# Two helices against a greasy, charged surface on 3-dehydroquinate dehydratase

The target is 3-dehydroquinate dehydratase from Gammaproteobacteria, an enzyme of the shikimate pathway. The site poses a mixed chemical problem. Oily and aromatic residues (L24, F102, M123, L124, Y127) sit beside polar Q27 and Q120, with charged R98 and E131 nearby. A binder must cover the grease without leaving the polar and charged groups poorly matched.

The starting binder is a 69-residue minibinder. Its helix 1 lays F7, W11 and F22 on the oily patch and pairs R30 with the target's E131, while helix 2 reaches Y117 through L54, N55 and H58.

Structures and binding verdicts alike are computed here, not measured, and whether any of these designs really binds is unknown. Each mutant is compared with the parent sequence, meaning the best design so far.

Target sequence: MSILIVRGPAGQGARGPVPLPRGLLGQLVASVGEAGHALSVRACGDERELLDALRLAHPSGRHALILDAGAAAGSARLARVLASLQLPRVDVDVRAARTAGFADDAKHGCLARVRGYGMQGYMLAAYILLEHLGCSGWSESVHVGT

Starting binder sequence: MSESELFDELWEKYGKLFMRLFRGLIEVIREYRANPEISKKEFEAQLEEQQKKLNEAHEKFEKEYAARR

Predicted structure:
């Protein structure tokens, strides 16, 4: 089982996203690893690379997906590829938003869309996805109570 | 110090709080899905309360990051 973080381009030119901060990535790896999964990160320089990465992940059936579409958000081609995906997916929007939070977006084939938390949103997306997979063992150890 | 190093320093400082708040959001969703007696209105109120706490913590983090970057 693998969680794949797919990160779209920074702009309409062939420009990859700014790398994830090392501390954040380390915590993502640790939290996903404690749940018994591997973590991979794919940074895409343009929309075509993004679409190719999504198509390659689909056939395995062993991936769950965190998608930050970047500048490719709103692409009709991306929407079509996402509509055909059969993988558990949480979407992340790192842009500033006045209404930060998440909402279910099941109409678009994702479990949730996280927005307005910047790069910290990747961590919330990971928690949502791990809960869906039923593999958040570290969070269950916190509920040994009355 | 680079921006990445600053983010990591602040993440070390605030990360446990963020993870607890993220977990709190997930618990509200888990409880709603497991308990048919919880109304949608109650669920939305509980979710909004948890999101408010998270947003306050996030604004504090972002303000400190912006001031130091």
């Amino acid at each position: 089982m693998s969680i794949l973080i797919v990160r779209g381009p920074a702009g309409q030119g062939a420009r990859g996203p700014v790398p994830l901060p090392r501390g954040l990535l380390g915590q993502l790896v640790a939290s996903v690893g404690e749940a018994g999964h591997a973590l991979s990160v794919r940074a895409c320089g343009d929309e075509r690379e993004l679409l190719d990465a999504l198509r390659l992940a689909h056939p395995s059936g062993r991936h769950a997906l965190i998608l930050d579409a970047g500048a490719a958000a709103g692409s009709a081609r991306l929407a079509r590829v996402l509509a055909s995906l059969q993988l558990p997916r949480v979407d992340v929007d790192v842009r500033a938003a006045r209404t930060a939070g998440f909402a279910d977006d099941a109409k678009h084939g994702c479990l949730a869309r996280v927005r307005g938390y910047g790069m910290q949103g990747y961590m919330l997306a990971a928690y949502i996805l791990l809960e869906h997979l039923g593999c958040s063992g570290w969070s269950e150890s916190v509920h040994v109570g009355t | 110090m680079s921006e990445s190093e600053l983010f990591d320093e602040l993440w070390e400082k605030y990360g446990k709080l963020f993870m607890r708040l993220f977990r709190g959001l997930i618990e509200v969703i888990r409880e709603y899905r497991a308990n048919p007696e919880i109304s949608k209105k109650e669920f939305e109120a509980q979710l909004e309360e948890q999101q408010k706490k998270l947003n306050e913590a996030h604004e504090k983090f972002e303000k400190e990051y912006a001031a130091r970057r």

## 1. G15->T + R23->E

What happens when helix 1 swaps a glycine for threonine and, two turns on, an arginine for glutamate?

Prediction: the double mutant is a better predicted binder and becomes the new parent sequence. R23 only grazes the target's Y127 and W138, whereas E23 packs against Y127. T15 adds a light touch on Q27 where G15 had no steady contact. The firmer packing on Y127 may help, but the two edits came together and can't be separated.

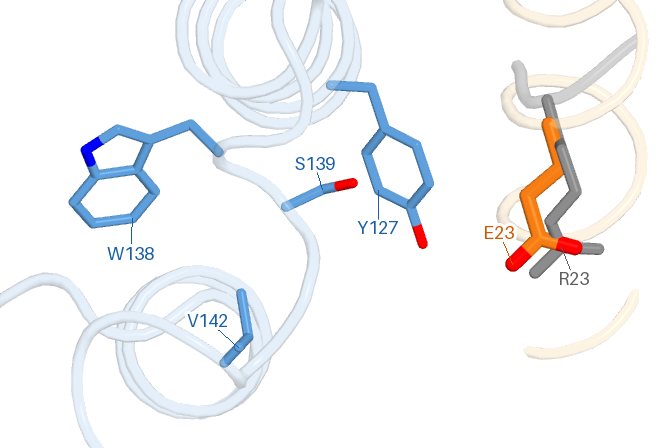
Close-up of R23->E, with the old side chain in gray, the new one in orange and the target's Y127, W138, S139 and V142 in blue. Only one of the repeated predictions is pictured each time, with dashes for its possible hydrogen bonds; the discussion ignores those that don't recur across predictions.

## 2. D8->N + Q51->K

Can asparagine stand in for aspartate near the start of helix 1, while lysine replaces glutamine on helix 2?

Prediction: this mutant is a poorer predicted binder, so the parent sequence stays. N8 keeps the side-chain hydrogen bonds to the backbone of R22 and G23 but loses D8's packing on P21 and G23. K51 makes only light contact with F102 and Y117. Elsewhere, E59 gains a salt bridge with R98, and F7 loses its packing on L24. Asparagine lacks aspartate's negative charge, which may matter here, though the pair doesn't isolate either edit.

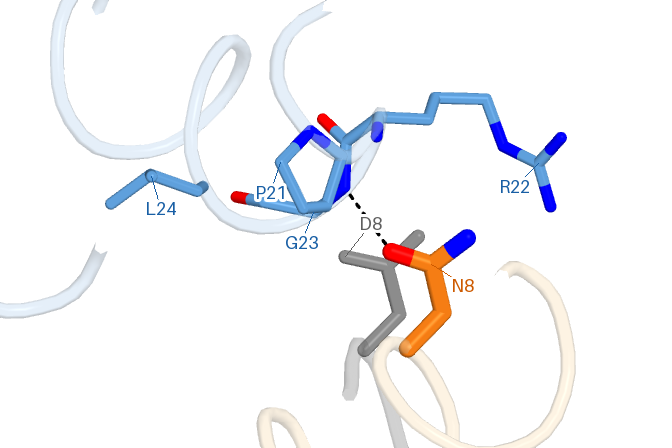
Close-up of D8->N with the target's P21, R22, G23 and L24.

## 3. W11->F + N55->D

Does a smaller aromatic ring suit helix 1, and does a negative charge suit helix 2?

Prediction: predicted binding is improved, and both edits are carried forward. F11 keeps W11's packing on L24, Q27, Q120 and M123 and also packs on G23. D55 keeps the hydrogen bond to Y117 and adds packing and a salt bridge with R98, while F61 loses its packing on Q120. Opposite charges attract, so D55 plausibly contributes, but the gain belongs to the pair.

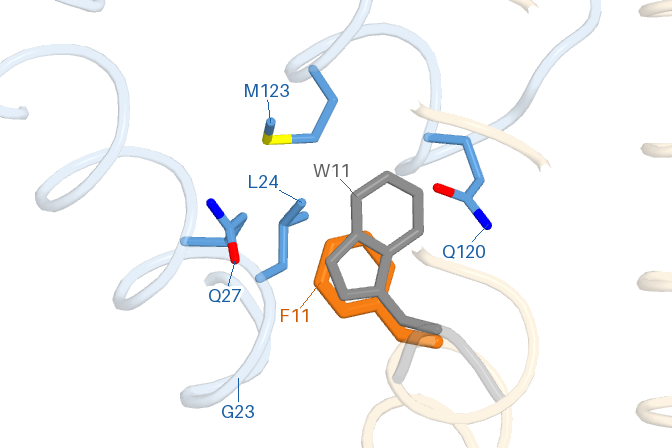
Close-up of W11->F with the target's G23, L24, Q27, Q120 and M123.

## 4. F61->W

Would a larger aromatic side chain do better near the end of helix 2?

Prediction: the edit is predicted to diminish binding, and F61 is retained. F61 touches Q120 lightly; W61 finds no steady partner on the target. On the other helix, D8 loses its hydrogen bonds to the backbone of R22 and L24. Tryptophan's extra bulk may be hard to place here.

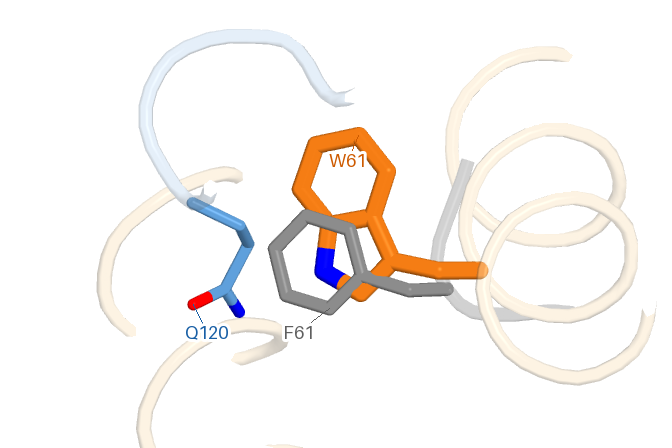
Close-up of F61->W with the target's Q120.

## 5. F43->I + F61->I

Can two phenylalanines on helix 2 both become isoleucine?

Prediction: predicted affinity is much lower, and the parent sequence is unchanged. The model no longer settles on a reliable placement for the mutant, so its new contacts can't be read. In the parent, F43 has no steady target contact and F61 only brushes Q120, so contacts alone don't explain so large a drop. Losing two aromatic rings at once may be part of it.

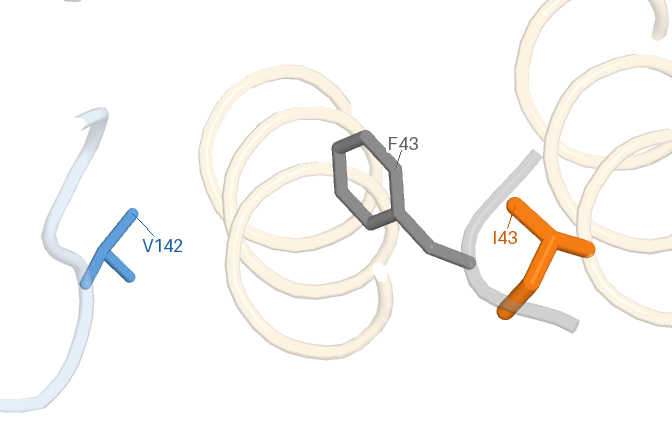
Close-up of F43->I with the target's V142.

## 6. L54->V + D55->F

What if helix 2 trims a leucine and, next to it, trades a charge for an aromatic ring?

Prediction: the mutant is a poorer predicted binder, and neither edit is kept. V54 still packs on Y117. F55 packs on A100 instead, giving up D55's salt bridge with R98 and hydrogen bond to Y117. L25 and I29 gain packing on L124 and F102, but F7 loses L24, and D8 loses P21 and the backbone of R22. An uncharged phenylalanine can't pair with R98, a likely cost, though the edits weren't tried apart.

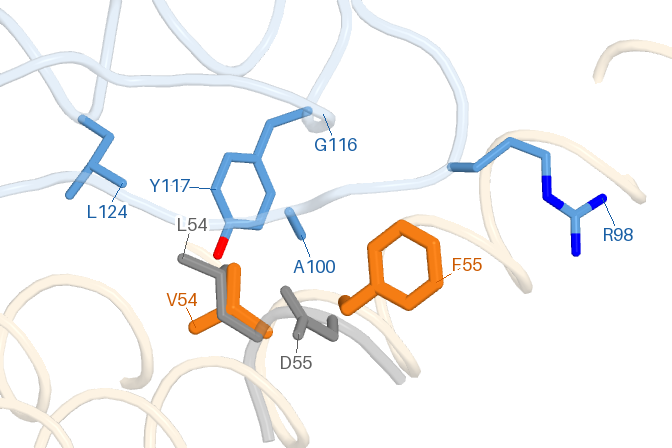
Close-up of L54->V + D55->F with the target's R98, A100, G116, Y117 and L124.

## 7. F43->N + Q51->M

Does helix 2 tolerate a polar residue at 43 together with an oily one at 51?

Prediction: predicted binding is essentially unchanged, and the parent sequence stays. Neither F43 nor N43 holds a steady target contact. Q51's packing on F102 gives way to M51's slight touch on Y117. Meanwhile L25 packs on L124 and R33 forms a salt bridge with E131, which may offset that loss.

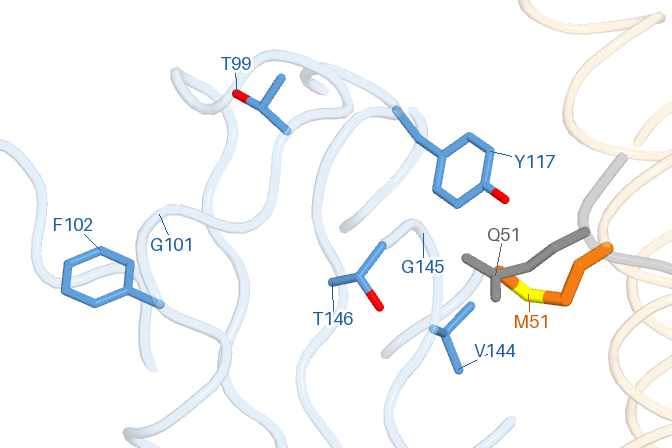
Close-up of Q51->M with the target's T99, G101, F102, Y117, V144, G145 and T146.

## 8. F11->I + M19->W

Can helix 1 move its aromatic ring from position 11 to position 19?

Prediction: the edits are predicted to diminish binding by a large margin, and the parent sequence holds. I11 merely skims G23, L24 and Q120, losing Q27 and M123. W19 leaves Q27 for S31, M123 and Y127, and the whole binder shifts in its modelled position. F7 loses L24 and M119, although T15 now packs on Q27. Isoleucine has no flat ring to spread over this patch, a plausible part of the loss, but the two edits remain entangled.

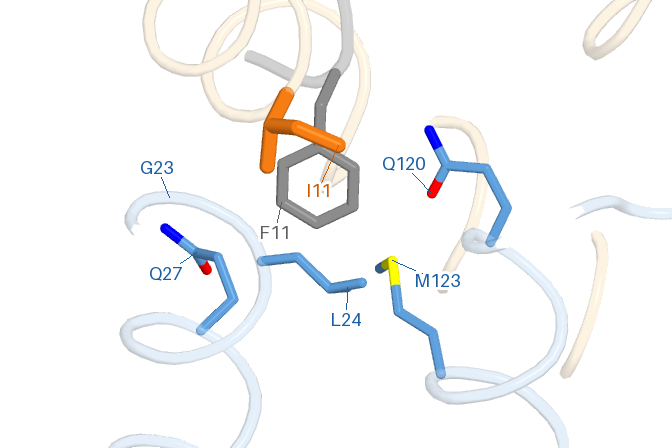
Close-up of F11->I with the target's G23, L24, Q27, Q120 and M123.

## 9. F43->Y

Does adding a hydroxyl to the ring at position 43 on helix 2 matter?

Prediction: predicted affinity is about the same, and F43 stays. Neither side chain has a steady contact with the target, which fits the flat result.

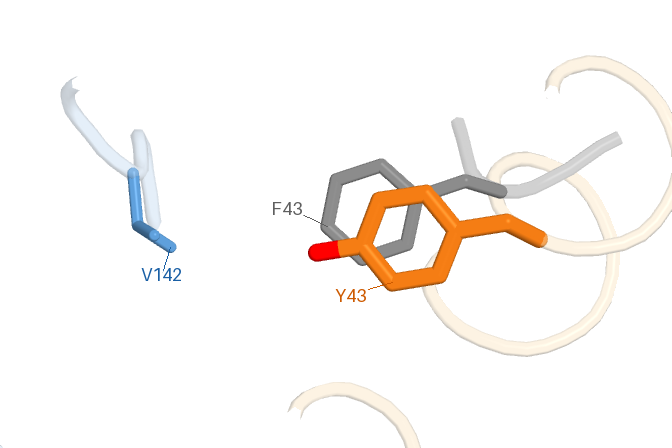
Close-up of F43->Y with the target's V142.

## 10. F7->V + F11->I

Can branched aliphatic residues replace two phenylalanines one turn apart on helix 1?

Prediction: this is a far poorer predicted binder, and both phenylalanines remain. In the parent, F7 packs on P21, L24 and M119, and F11 on G23, L24, Q27, Q120 and M123. With both replaced, the model finds no dependable placement. The smaller side chains probably cover too little of the oily surface, though the effect can't be divided between them.

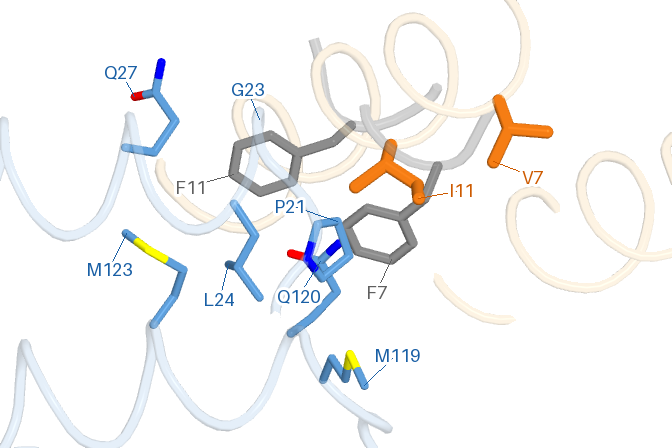
Close-up of F7->V + F11->I with the target's P21, G23, L24, Q27, M119, Q120 and M123.

## 11. Q51->K

What does lysine do at position 51 of helix 2 when it is the only edit?

Prediction: predicted binding is improved, and K51 joins the parent sequence. Q51 packs on F102; K51 keeps that contact, adds G101 and T146, and its side chain hydrogen-bonds to the backbone of T99. These gains appear to outweigh the loss of D55's salt bridge with R98 and H58's hydrogen bond to the backbone of G116. Lysine's long, charged side chain suits both kinds of contact.

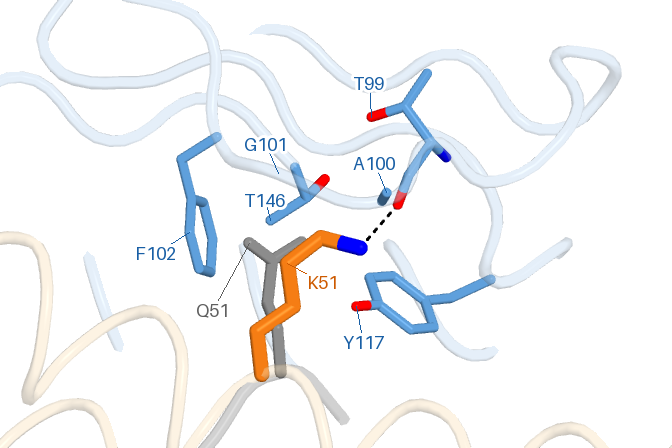
Close-up of Q51->K with the target's T99, A100, G101, F102, Y117 and T146.

## 12. Y14->S

Can a helix 1 tyrosine shrink to serine?

Prediction: predicted affinity is far lower, and Y14 stays. Neither Y14 nor S14 has a steady target contact, and L25 even gains packing on L124. The contacts don't explain the drop; the tyrosine may matter within the binder itself.

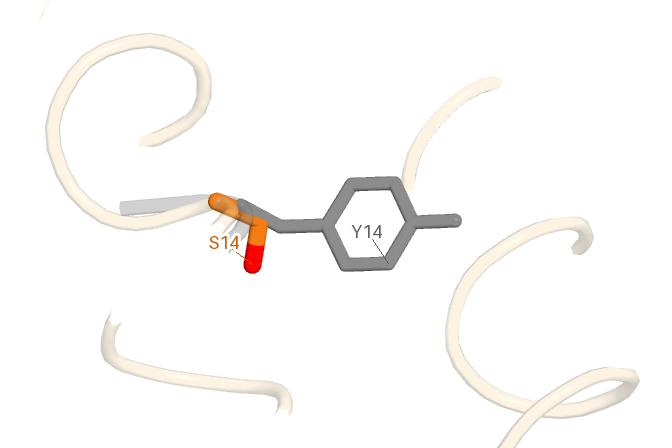
Close-up of Y14->S, with no target residue close enough to be drawn.

## 13. E59->Q

Does the negative charge at position 59 on helix 2 count for anything?

Prediction: the mutant is a poorer predicted binder, and E59 is kept. E59 lies lightly against R98, while Q59 has no steady contact. H58 regains its hydrogen bond to the backbone of G116, but F7 loses Q120. Neutral glutamine can't offer R98 an opposite charge, a modest but plausible reason.

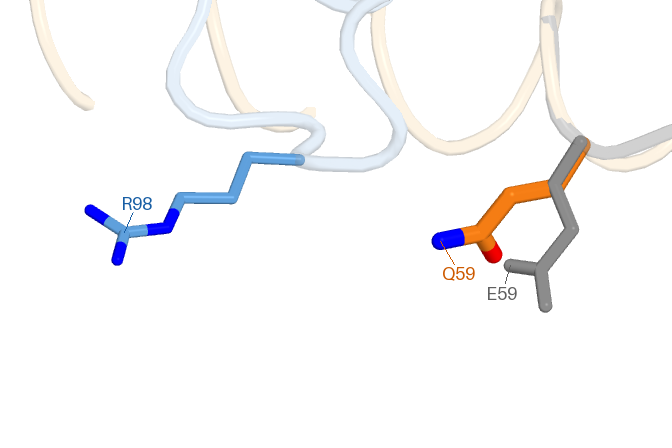
Close-up of E59->Q with the target's R98.

## 14. D8->N + F18->L

How does helix 1 fare with a neutral residue at 8 and no ring at 18?

Prediction: predicted binding is greatly reduced, and the parent sequence stands. D8 packs on P21 and G23 and hydrogen-bonds to the backbone of R22, G23 and L24; N8 keeps only the bond to G23. L18 thins F18's packing on Q120 to a slight touch, and F7 loses L24, M119 and Q120. A regained D55 salt bridge with R98 doesn't rescue the design. Lost charge and lost aromatic surface may both contribute.

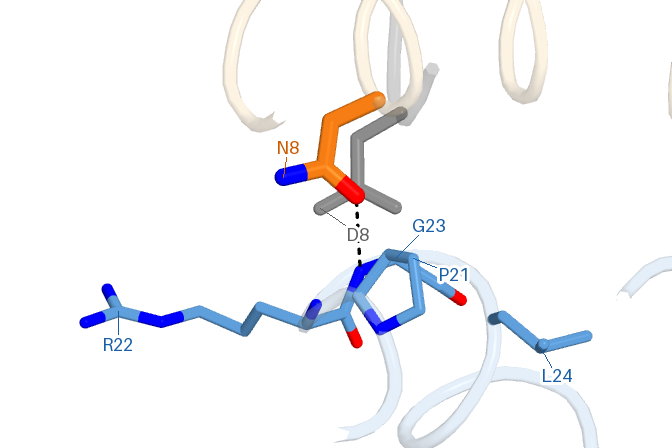
Close-up of D8->N with the target's P21, R22, G23 and L24.

## 15. L47->H + R68->L

Can helix 2 accept histidine at 47 along with leucine near the chain's end?

Prediction: this is a much poorer predicted binder, and neither edit is adopted. L47 packs on F102, but H47 scarcely reaches it. Residue 68 has no steady target contact either way. F7 also loses Q120, and D55 its packing on Y117. Histidine is more polar than leucine and probably a weaker match for F102, though R68->L isn't ruled out as a cause.

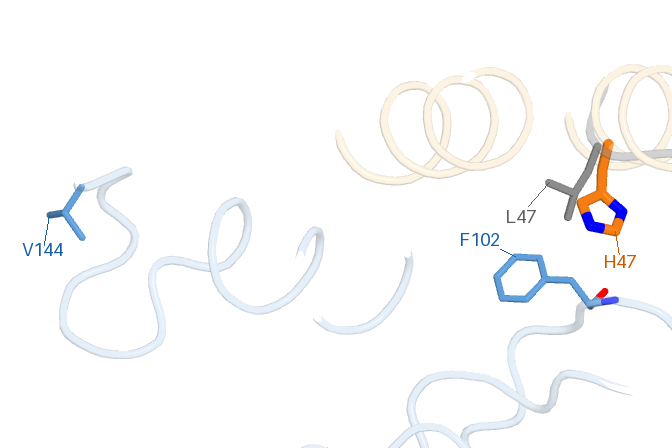
Close-up of L47->H with the target's F102 and V144.

## 16. E12->V + Y14->S

What if helix 1 changes at two positions that have no steady target contact?

Prediction: the pair is predicted to diminish binding, so E12 and Y14 stay. V12 remains without a contact, and S14 just meets Q120. L25 gains L124 and D55 regains its salt bridge with R98, so the listed contacts don't account for the loss.

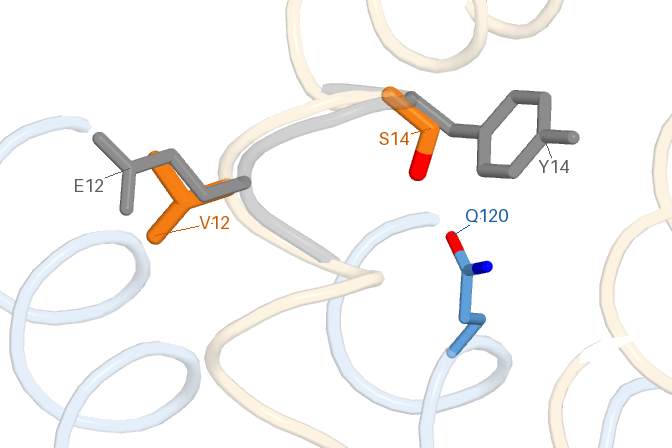
Close-up of E12->V + Y14->S with the target's Q120.

## 17. E12->V

And valine at position 12 of helix 1 alone?

Prediction: predicted affinity is lower, and E12 is retained. Neither residue holds the target steadily. D55 regains its salt bridge with R98, while E23 loses its packing on Y127. That lost packing may contribute, but the cause is unclear.

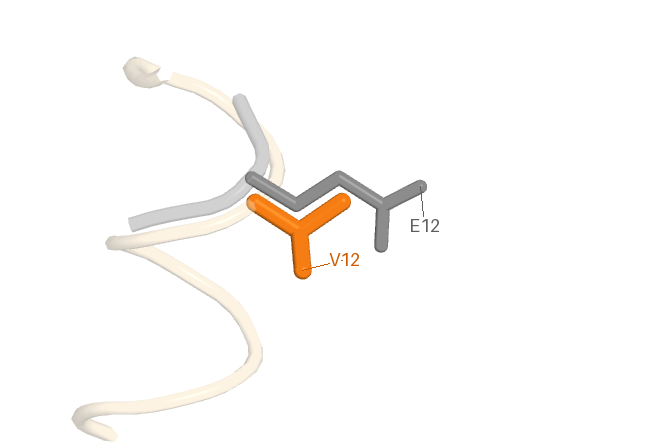
Close-up of E12->V, with no target residue close enough to be drawn.

## 18. D8->N

Is removing the charge at position 8 of helix 1 enough to matter by itself?

Prediction: it is a poorer predicted binder, and D8 stays. N8 keeps its hydrogen bond to the backbone of G23 but loses those to R22 and L24, along with the packing on P21 and G23. F7 also loses L24 and Q120, despite a regained D55 salt bridge with R98. Aspartate's charge seems to suit this loop better.

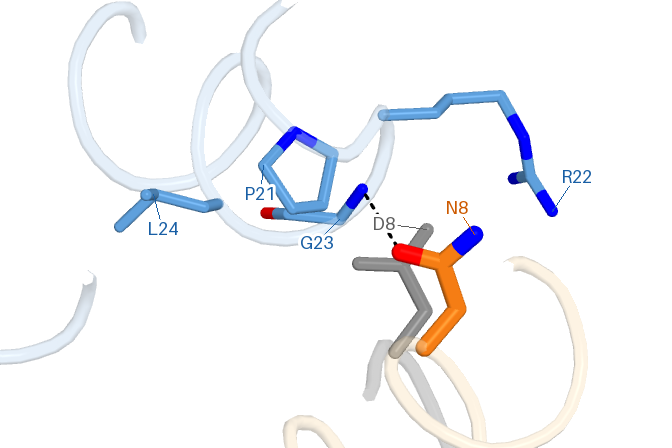
Close-up of D8->N with the target's P21, R22, G23 and L24.

## The best design

The overall best is the parent sequence set by Q51->K. It carries G15->T, R23->E, W11->F, N55->D and Q51->K, and is a far better predicted binder than the start.

Final binder sequence: MSESELFDELFEKYTKLFMRLFEGLIEVIREYRANPEISKKEFEAQLEEQKKKLDEAHEKFEKEYAARR

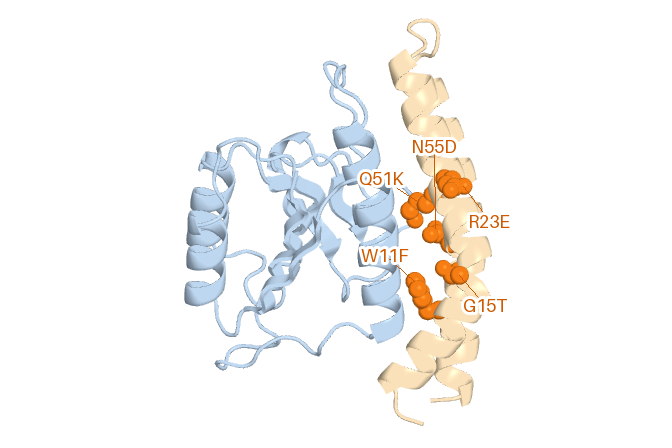
The whole final complex, with the target in pale blue, the binder in pale orange and the side chains that differ from the start as orange spheres.

## What this target wants from a binder

The predictions favor an aromatic face on helix 1. F7 and F11 cover the target's L24, Q120 and M123 region, and every mutant that replaced F11 with isoleucine fell sharply, always alongside another edit. F18 and F22 extend that face; F18->L was tried only with D8->N.

At position 8, the predictions favor aspartate facing the P21 to L24 loop. Asparagine did worse alone and in both pairs.

On helix 2, lysine at 51 is favored beside T99, F102 and T146, with an oily residue such as L47 against F102. Near R98, negative side chains at 55 and 59 look suitable, but D55's salt bridge comes and goes without tracking the outcome. At the far end of helix 1, R30 and R33 pair with E131 in the final model, though neither was varied.

Avoid trimming the aromatic residues on helix 1, and avoid W61. Position 43 accepts tyrosine with little predicted change. Leave E12 and Y14 alone, even though they hardly meet the target: a residue can matter for reasons its contacts don't show.